Engineer: The target is the FlgN protein from Selenomonas: MLMWREMKEVMRALSSCYAELVRVSEAKHKALAAMDLKAIERAVKEEERFAAEIERLETRRKAALRVMAEKEAGIRPTMKMRELLAQCPDRRIAGELAALHEELDRRMKEVERFGERNTLLAEGALAAVTANLNRIGGTAAGASYGAGGKESVTRERRFDFKA

The starting minibinder is: MNKLLKRLLKRFEKWQDDNSDSFEDVVEEFIETLDDEEVDELIEEIKEENPDSKDVRELVFMIYALKERRGRRKKYLKENMGDFPWKD

The two are predicted to dock like this:
């Protein structure tokens, strides 16, 4: 029974972290759409922080499941949540875990949906930035050399990474 | 201190000489040789050169967009997130 309460606590914490990831993923979407570099950096840092917390919570969840498997013959350490809930001796706790499982599934799907949108938006923005940087590089190699008025050496090495 | 940036600059120099790849391909190929912490370090090295330069901002933006692409690939292959019991 103690590990069933630990499982519930971990599941609540996981659901909370995914809710934060939904918020951060939406913020990253807006930042990418605006090409707002500072906002992108903030969202990426927050995303990484919550991803690390989720990893720690998954370690806790797996540890709780392992202890339950050691103490209960019907529980395996690789058991899926649906199967695990059938083994819960307390209907109230089983119901709470089932609700948390459903909530977490919804939030994970929403994070995935924003992730897909953010990838598409990033690809579009990447194409635009690539076109700009390619044009500058091409100008440095050809046009500035022929024009004679540009400092082509400084523009390439300094401009991209020094200026 | 600017080890990563110097390596990237050498790749740009070669790219400009032979012009065989796109700018994005050069950056992406380099990023693929780095772990996540090294990519973050590269970003800081680039910003140290001139954070207000438009070209610096665009390059940093490109790297963040490439991180997004890489992160999506890792999430599809990542066992920890895909290994959660209700995600199978």
């Amino acid at each position: 029974m103690l590990m069933w309460r630990e499982m519930k606590e971990v599941m609540r914490a996981l659901s909370s972290c995914y809710a934060e990831l939904v918020r951060v993923s939406e913020a990253k979407h807006k930042a990418l759409a605006a090409m707002d570099l500072k906002a992108i950096e903030r969202a990426v840092k927050e995303e990484e922080r919550f991803a690390a917390e989720i990893e720690r919570l998954e370690t806790r969840r797996k540890a709780a499941l392992r202890v339950m498997a050691e103490k209960e013959a019907g529980i395996r350490p690789t058991m899926k949540m649906r199967e695990l809930l059938a083994q819960c001796p307390d209907r109230r706790i089983a119901g709470e875990l089932a609700a948390l499982h459903e909530e977490l599934d919804r939030r994970m799907k929403e994070v995935e949906r924003f992730g897909e949108r953010n990838t598409l938006l990033a690809e579009g923005a990447l194409a635009a930035v690539t076109a700009n940087l390619n044009r500058i590089g091409g100008t440095a190699a050809g046009a500035s050399y022929g024009a004679g008025g540009k400092e082509s050496v400084t523009r390439e090495r300094r401009f991209d990474f020094k200026a | 201190m600017n080890k990563l940036l110097k390596r990237l600059l050498k790749r740009f120099e070669k790219w400009q000489d032979d012009n065989s790849d796109s700018f994005e391909d050069v950056v992406e190929e380099f990023i693929e040789t780095l772990d996540d912490e090294e990519v973050d370090e590269l970003i800081e090295e680039i910003k140290e050169e001139n954070p207000d330069s438009k070209d610096v901002r665009e390059l940093v933006f490109m790297i963040y967009a490439l991180k997004e692409r890489r992160g999506r690939r890792k999430k599809y292959l990542k066992e920890n997130m895909g290994d959660f019991p209700w995600k199978d």

Analyst: Every structure and outcome here is computed, not measured.

Engineer: Imagine mutating the binder's Glu58 to Ser and Arg69 to Gln. How does affinity compare?

Analyst: Predicted affinity is lower. Ser58 drops the hydrogen bond to target Asn132, and neutral Gln69 touches target Glu123 without the old salt bridge. Either loss could matter.

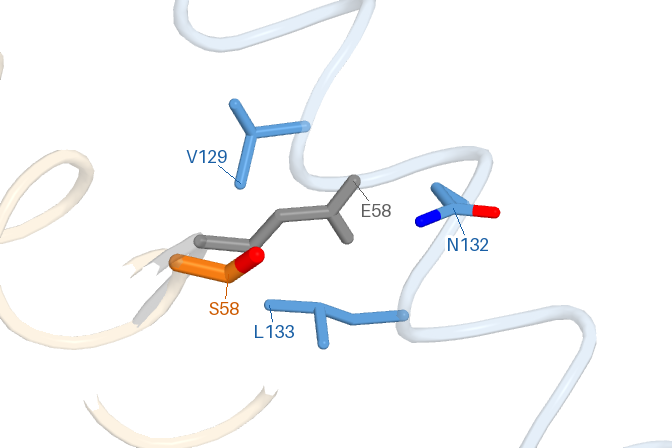
Glu58 to Ser near target Asn132 and Leu133, with the old side chain gray, the new orange and target residues blue. Dashes in these pictures mark polar contacts in a single prediction; the text counts only contacts that most of the models share.

Engineer: Do Gln16 to His, Leu59 to Ile and Tyr64 to His sacrifice strength?

Analyst: Yes, predicted strength falls. His16 reaches target Arg155 and Arg158, and Ile59 adds target Phe159. His64 hydrogen-bonds to target Glu41 but leaves Leu37 and Val44, perhaps covering that greasy patch too poorly.

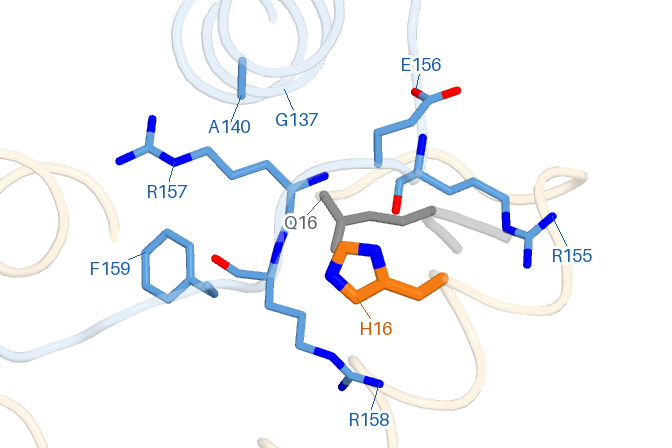
Gln16 to His near target Arg155 and Arg158.

Engineer: Do Lys47 to Tyr and Asp88 to Asn give better affinity?

Analyst: No, poorer in the prediction. Asn88 gains a backbone hydrogen bond to target Arg82, but Tyr47 cannot replace the salt bridge to target Glu41, a plausible cost.

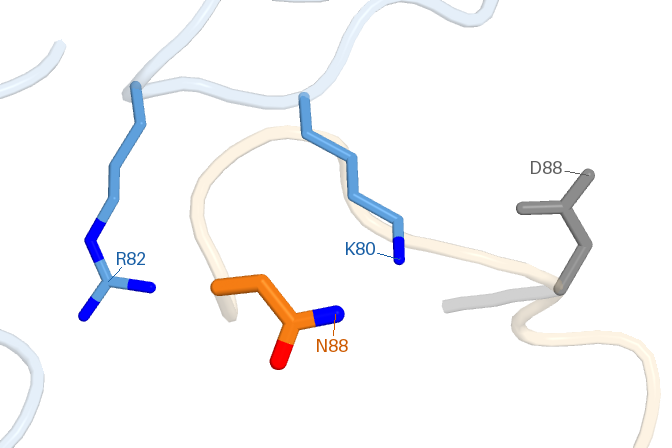
Asp88 to Asn near target Lys80 and Arg82, with the old binder laid onto the new pose.

Engineer: What happens with Leu9 to Val, Tyr64 to Phe and Phe84 to Met?

Analyst: Binding likely drops sharply. Val9 and Phe64 keep their partners, while Met84 loses the ring's contact with target Leu104 and Met108. That may contribute, though the binder also shifts.

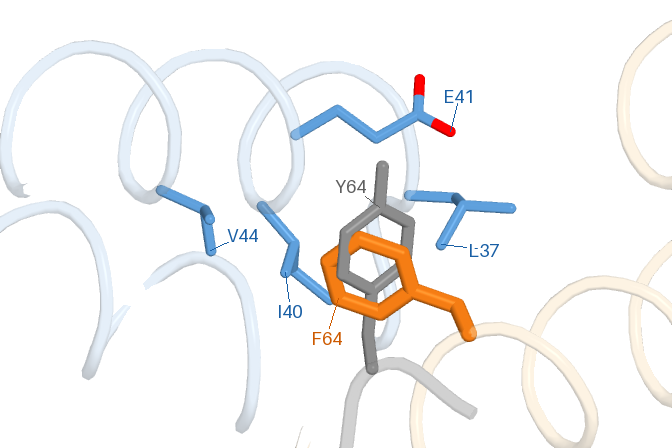
Tyr64 to Phe beside target Leu37, Ile40, Glu41 and Val44.

Engineer: Imagine Leu66 to Tyr with Met81 to Ile. How does that compare?

Analyst: Predicted affinity is far lower. Position 81 has no stable contact either way. Tyr66 still meets target Leu126, but binder Glu24 loses that residue and its hydrogen bond to target Thr130, possibly displaced by the bulkier ring.

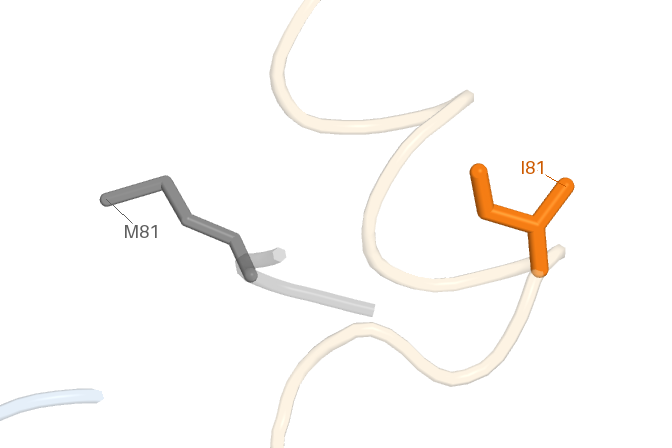
Met81 to Ile, with the old binder laid onto the new pose and no target residue close enough to draw.

Engineer: Do Val60 to Ala, Phe61 to Arg and Lys75 to Tyr cost strength?

Analyst: Yes, heavily in the prediction, and no reliable placement emerges. Val60 and Phe61 previously covered a hydrophobic patch including target Met35, Leu37 and Val129, which probably suits a charge badly. Lys75's salt bridge to target Glu47 is also removed.

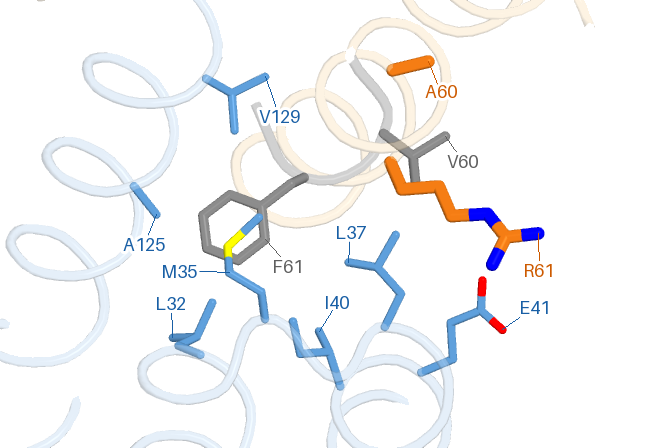
Phe61 to Arg and Val60 to Ala near target Met35, Leu37 and Val129.

Engineer: Do Leu59 to Phe and Lys67 to Arg improve affinity?

Analyst: No, modelled affinity is poorer. Phe59 keeps target Phe161, and Arg67 keeps the salt bridge to target Glu48 while adding Val44. A shift brings binder Asp36 near Glu48, but the contacts offer no clear explanation.

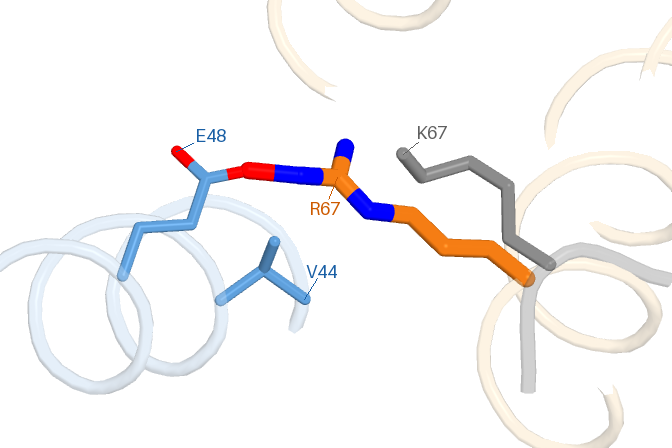
Lys67 to Arg beside target Val44 and Glu48.

Engineer: What happens with Phe23 to Ile and Ala65 to Leu?

Analyst: Binding likely goes up, so this replaces the starting design as the incumbent. Ile23 keeps target Leu133 and the backbone hydrogen bond to Asn134, and adds Phe159. Leu65 extends from target Leu126 to Ala125, perhaps filling space alanine left empty. Binder Ser22 also gains a hydrogen bond to target Asn134.

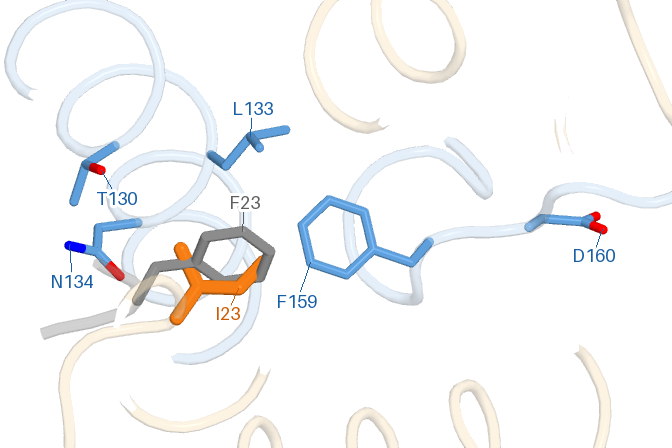
Phe23 to Ile near target Leu133, Asn134 and Phe159.

Engineer: Imagine the incumbent with Asn50 to Phe and Arg57 to Gln. How does it fare?

Analyst: Predicted affinity is comparable, so neither is kept. Phe50 newly reaches target Phe161 without evident benefit, and position 57 stays out of steady contact.

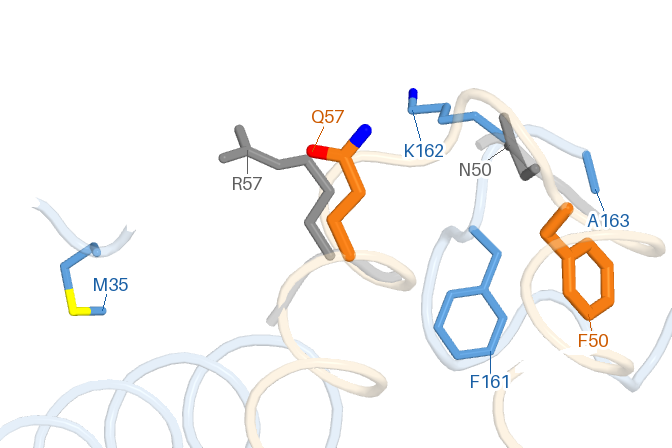
Asn50 to Phe and Arg57 to Gln, with target Met35 and Phe161.

Engineer: Do Ser22 to Gln and Asp88 to Tyr sacrifice strength?

Analyst: No, predicted strength holds, and the incumbent stays. Gln22 loses the hydrogen bond to target Asn134. Tyr88 trades a salt bridge with target Arg82 for a hydrogen bond to target Glu58 and packing on Arg61, Leu104 and Met108. Gains and losses may cancel.

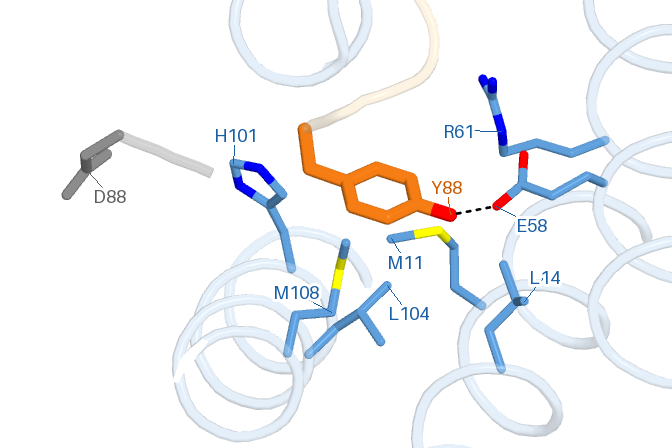
Asp88 to Tyr near target Glu58, Arg61, Leu104 and Met108, with the old binder laid onto the new pose.

Engineer: Do Leu59 to Phe and Tyr64 to Phe together give better affinity?

Analyst: Yes, predicted affinity improves, and both join the incumbent. Phe59 spans target Phe159 and Phe161, where leucine met only the latter. Phe64 adds target Val44 to Leu37, Ile40 and Glu41. Each appeared in a losing round, so companion mutations or the changed background apparently matter.

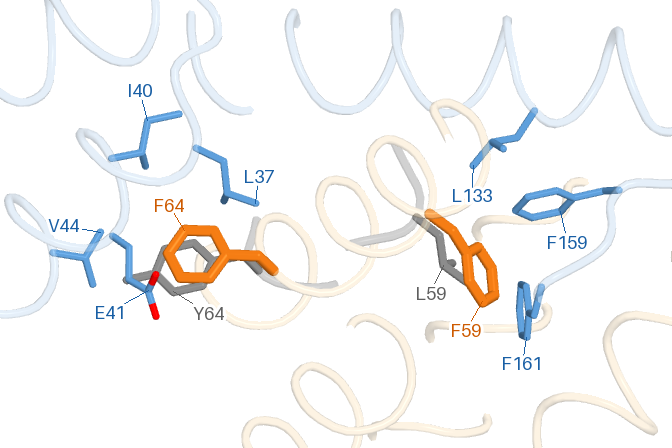
Tyr64 to Phe and Leu59 to Phe, with target Ile40, Val44, Phe159 and Phe161.

Engineer: What happens with Phe12 to Asp and Leu65 to Ile?

Analyst: Binding likely goes down. Asp12 gains a salt bridge to target Arg158 but offers no ring to Phe159. Ile65 swaps target Ala125 for Ala122, and its beta branching suits a helix less well. Either could be responsible.

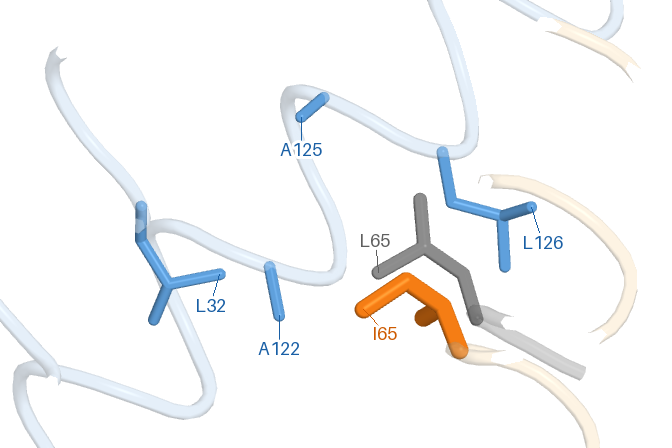
Leu65 to Ile near target Ala122, Ala125 and Leu126.

Engineer: Imagine Ser22 to His, Glu24 to Val and Lys87 to Gly. How does affinity compare?

Analyst: It is predicted to be lower. His22 and Val24 still touch target Asn134 and Thr130 respectively, but without the hydrogen bonds, and Gly87 leaves target Met108. Since Gln22 seemed tolerable, Glu24 may be the greater loss.

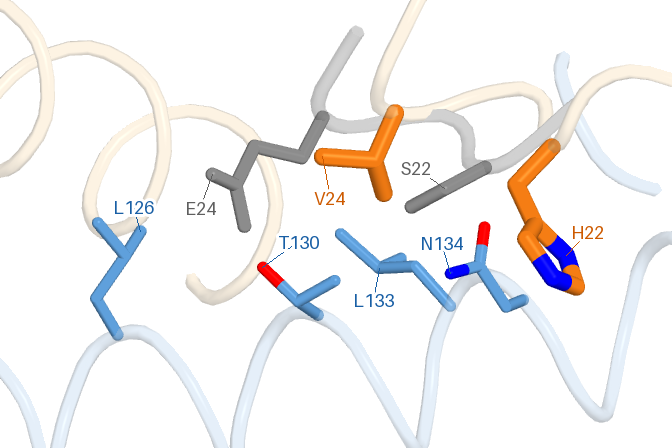
Glu24 to Val and Ser22 to His near target Thr130 and Asn134.

Engineer: Do Ile23 to Glu and Arg69 to Lys cost strength?

Analyst: Yes, the predicted loss is large, with no trustworthy bound arrangement. Ile23's hydrogen bond to target Asn134 used the backbone, so the trouble may be a charge near hydrophobic Leu133. Lys69 stays positive but might not reproduce arginine's bridge to target Glu123.

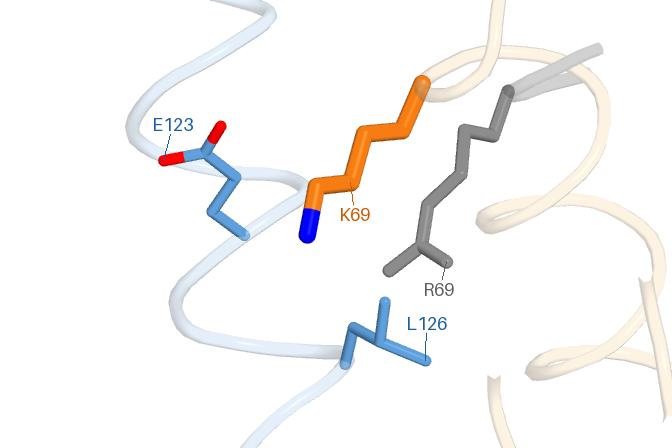
Arg69 to Lys near target Glu123 and Leu126.

Engineer: Do Phe12 to Gly and Arg69 to Leu improve affinity?

Analyst: No, computed affinity is poorer. Gly12 only grazes target Phe159 and may loosen its helix. Leu69 lies against target Thr119, Ala122 and Glu123, but both binder Arg69's and Arg72's bridges to Glu123 vanish.

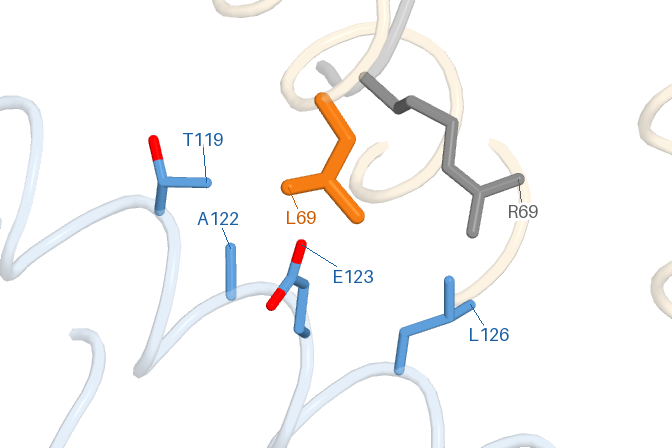
Arg69 to Leu beside target Thr119, Ala122 and Glu123.

Engineer: What happens with Glu58 to Gln, Phe61 to Leu and Gly71 to Lys?

Analyst: Binding likely goes up, and all are carried forward. Lys71 makes a salt bridge to target Glu48 where glycine offered nothing. Leu61 leaves target Ile40 but keeps Met35, Leu37 and Val129. Gln58 loses the hydrogen bond to target Asn132, which therefore seems dispensable. The credit cannot be divided.

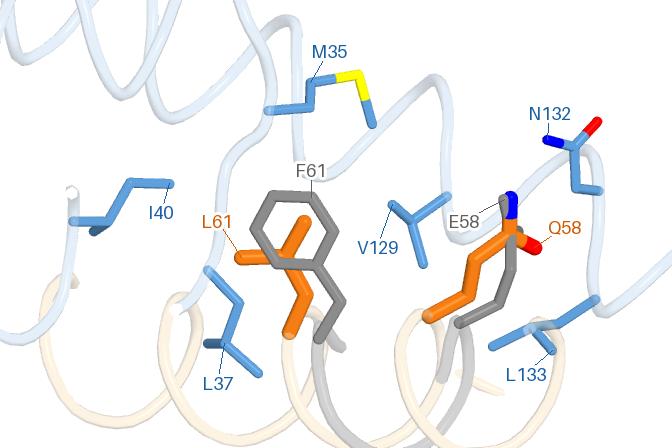
Phe61 to Leu and Glu58 to Gln near target Met35, Leu37, Val129 and Asn132.

Engineer: Imagine Trp86 to Leu with Lys87 to Leu. How does that compare?

Analyst: Predicted affinity is roughly unchanged, so neither is kept. Both tail positions lacked steady contacts. Now both touch target Met108, and Leu86 also meets Met11, Arg61 and Met81. The tail may be too mobile to profit.

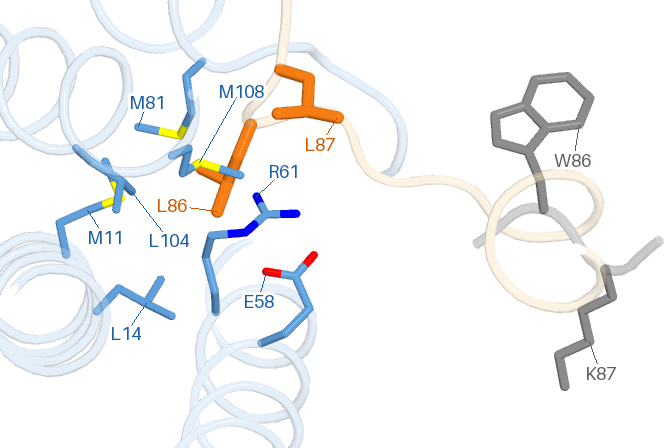
Trp86 to Leu and Lys87 to Leu near target Met11 and Met108, with the old binder laid onto the new pose.

Engineer: Do Glu13 to Asp and Asp55 to Ile sacrifice strength?

Analyst: No, predicted strength is preserved, and the incumbent stays. Position 13 remains without a steady partner. Ile55 switches from target Phe159 to Phe161, while binder Leu9 and Phe12 lose Phe161, suggesting an even exchange.

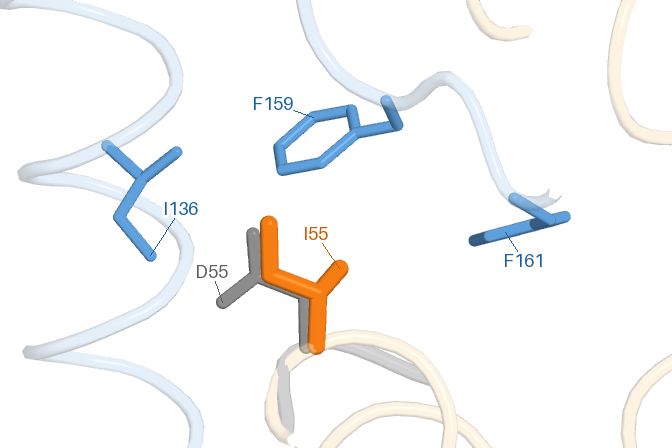
Asp55 to Ile near target Phe159 and Phe161.

Engineer: Which design comes out best?

Analyst: The one combining Phe23 to Ile, Glu58 to Gln, Leu59 to Phe, Phe61 to Leu, Tyr64 to Phe, Ala65 to Leu and Gly71 to Lys. It is predicted to bind far better than the start, with a confidently modelled interface: MNKLLKRLLKRFEKWQDDNSDSIEDVVEEFIETLDDEEVDELIEEIKEENPDSKDVRQFVLMIFLLKERRKRRKKYLKENMGDFPWKD

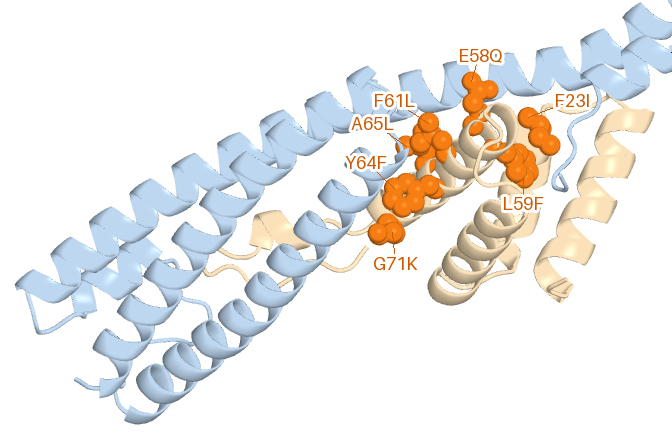
The final complex, with the target pale blue, the binder pale orange and side chains that differ from the start as orange spheres.

Engineer: What does this target want from a binder?

Analyst: The predictions favor a hydrophobic face on the binder's fourth helix. Leu61 and Phe64 cover the target patch from Met35 to Val44, while Met62, Leu65 and Leu66 surround target Leu126. Binder Phe12 and Phe59 meet target Phe159 and Phe161, and Ile23 sits on target Leu133.

Around that core, they favor binder Lys47, Arg69 and Lys71 opposite target Glu41, Glu123 and Glu48, with binder Glu24 hydrogen-bonded to target Thr130.

They disfavor designs with a charge at binder position 23 or 61, histidine at 64, tyrosine at 66, or replacements for Phe12 or Arg69. Extra tail packing shows no predicted gain. Every round combines mutations, so each individual preference remains an inference.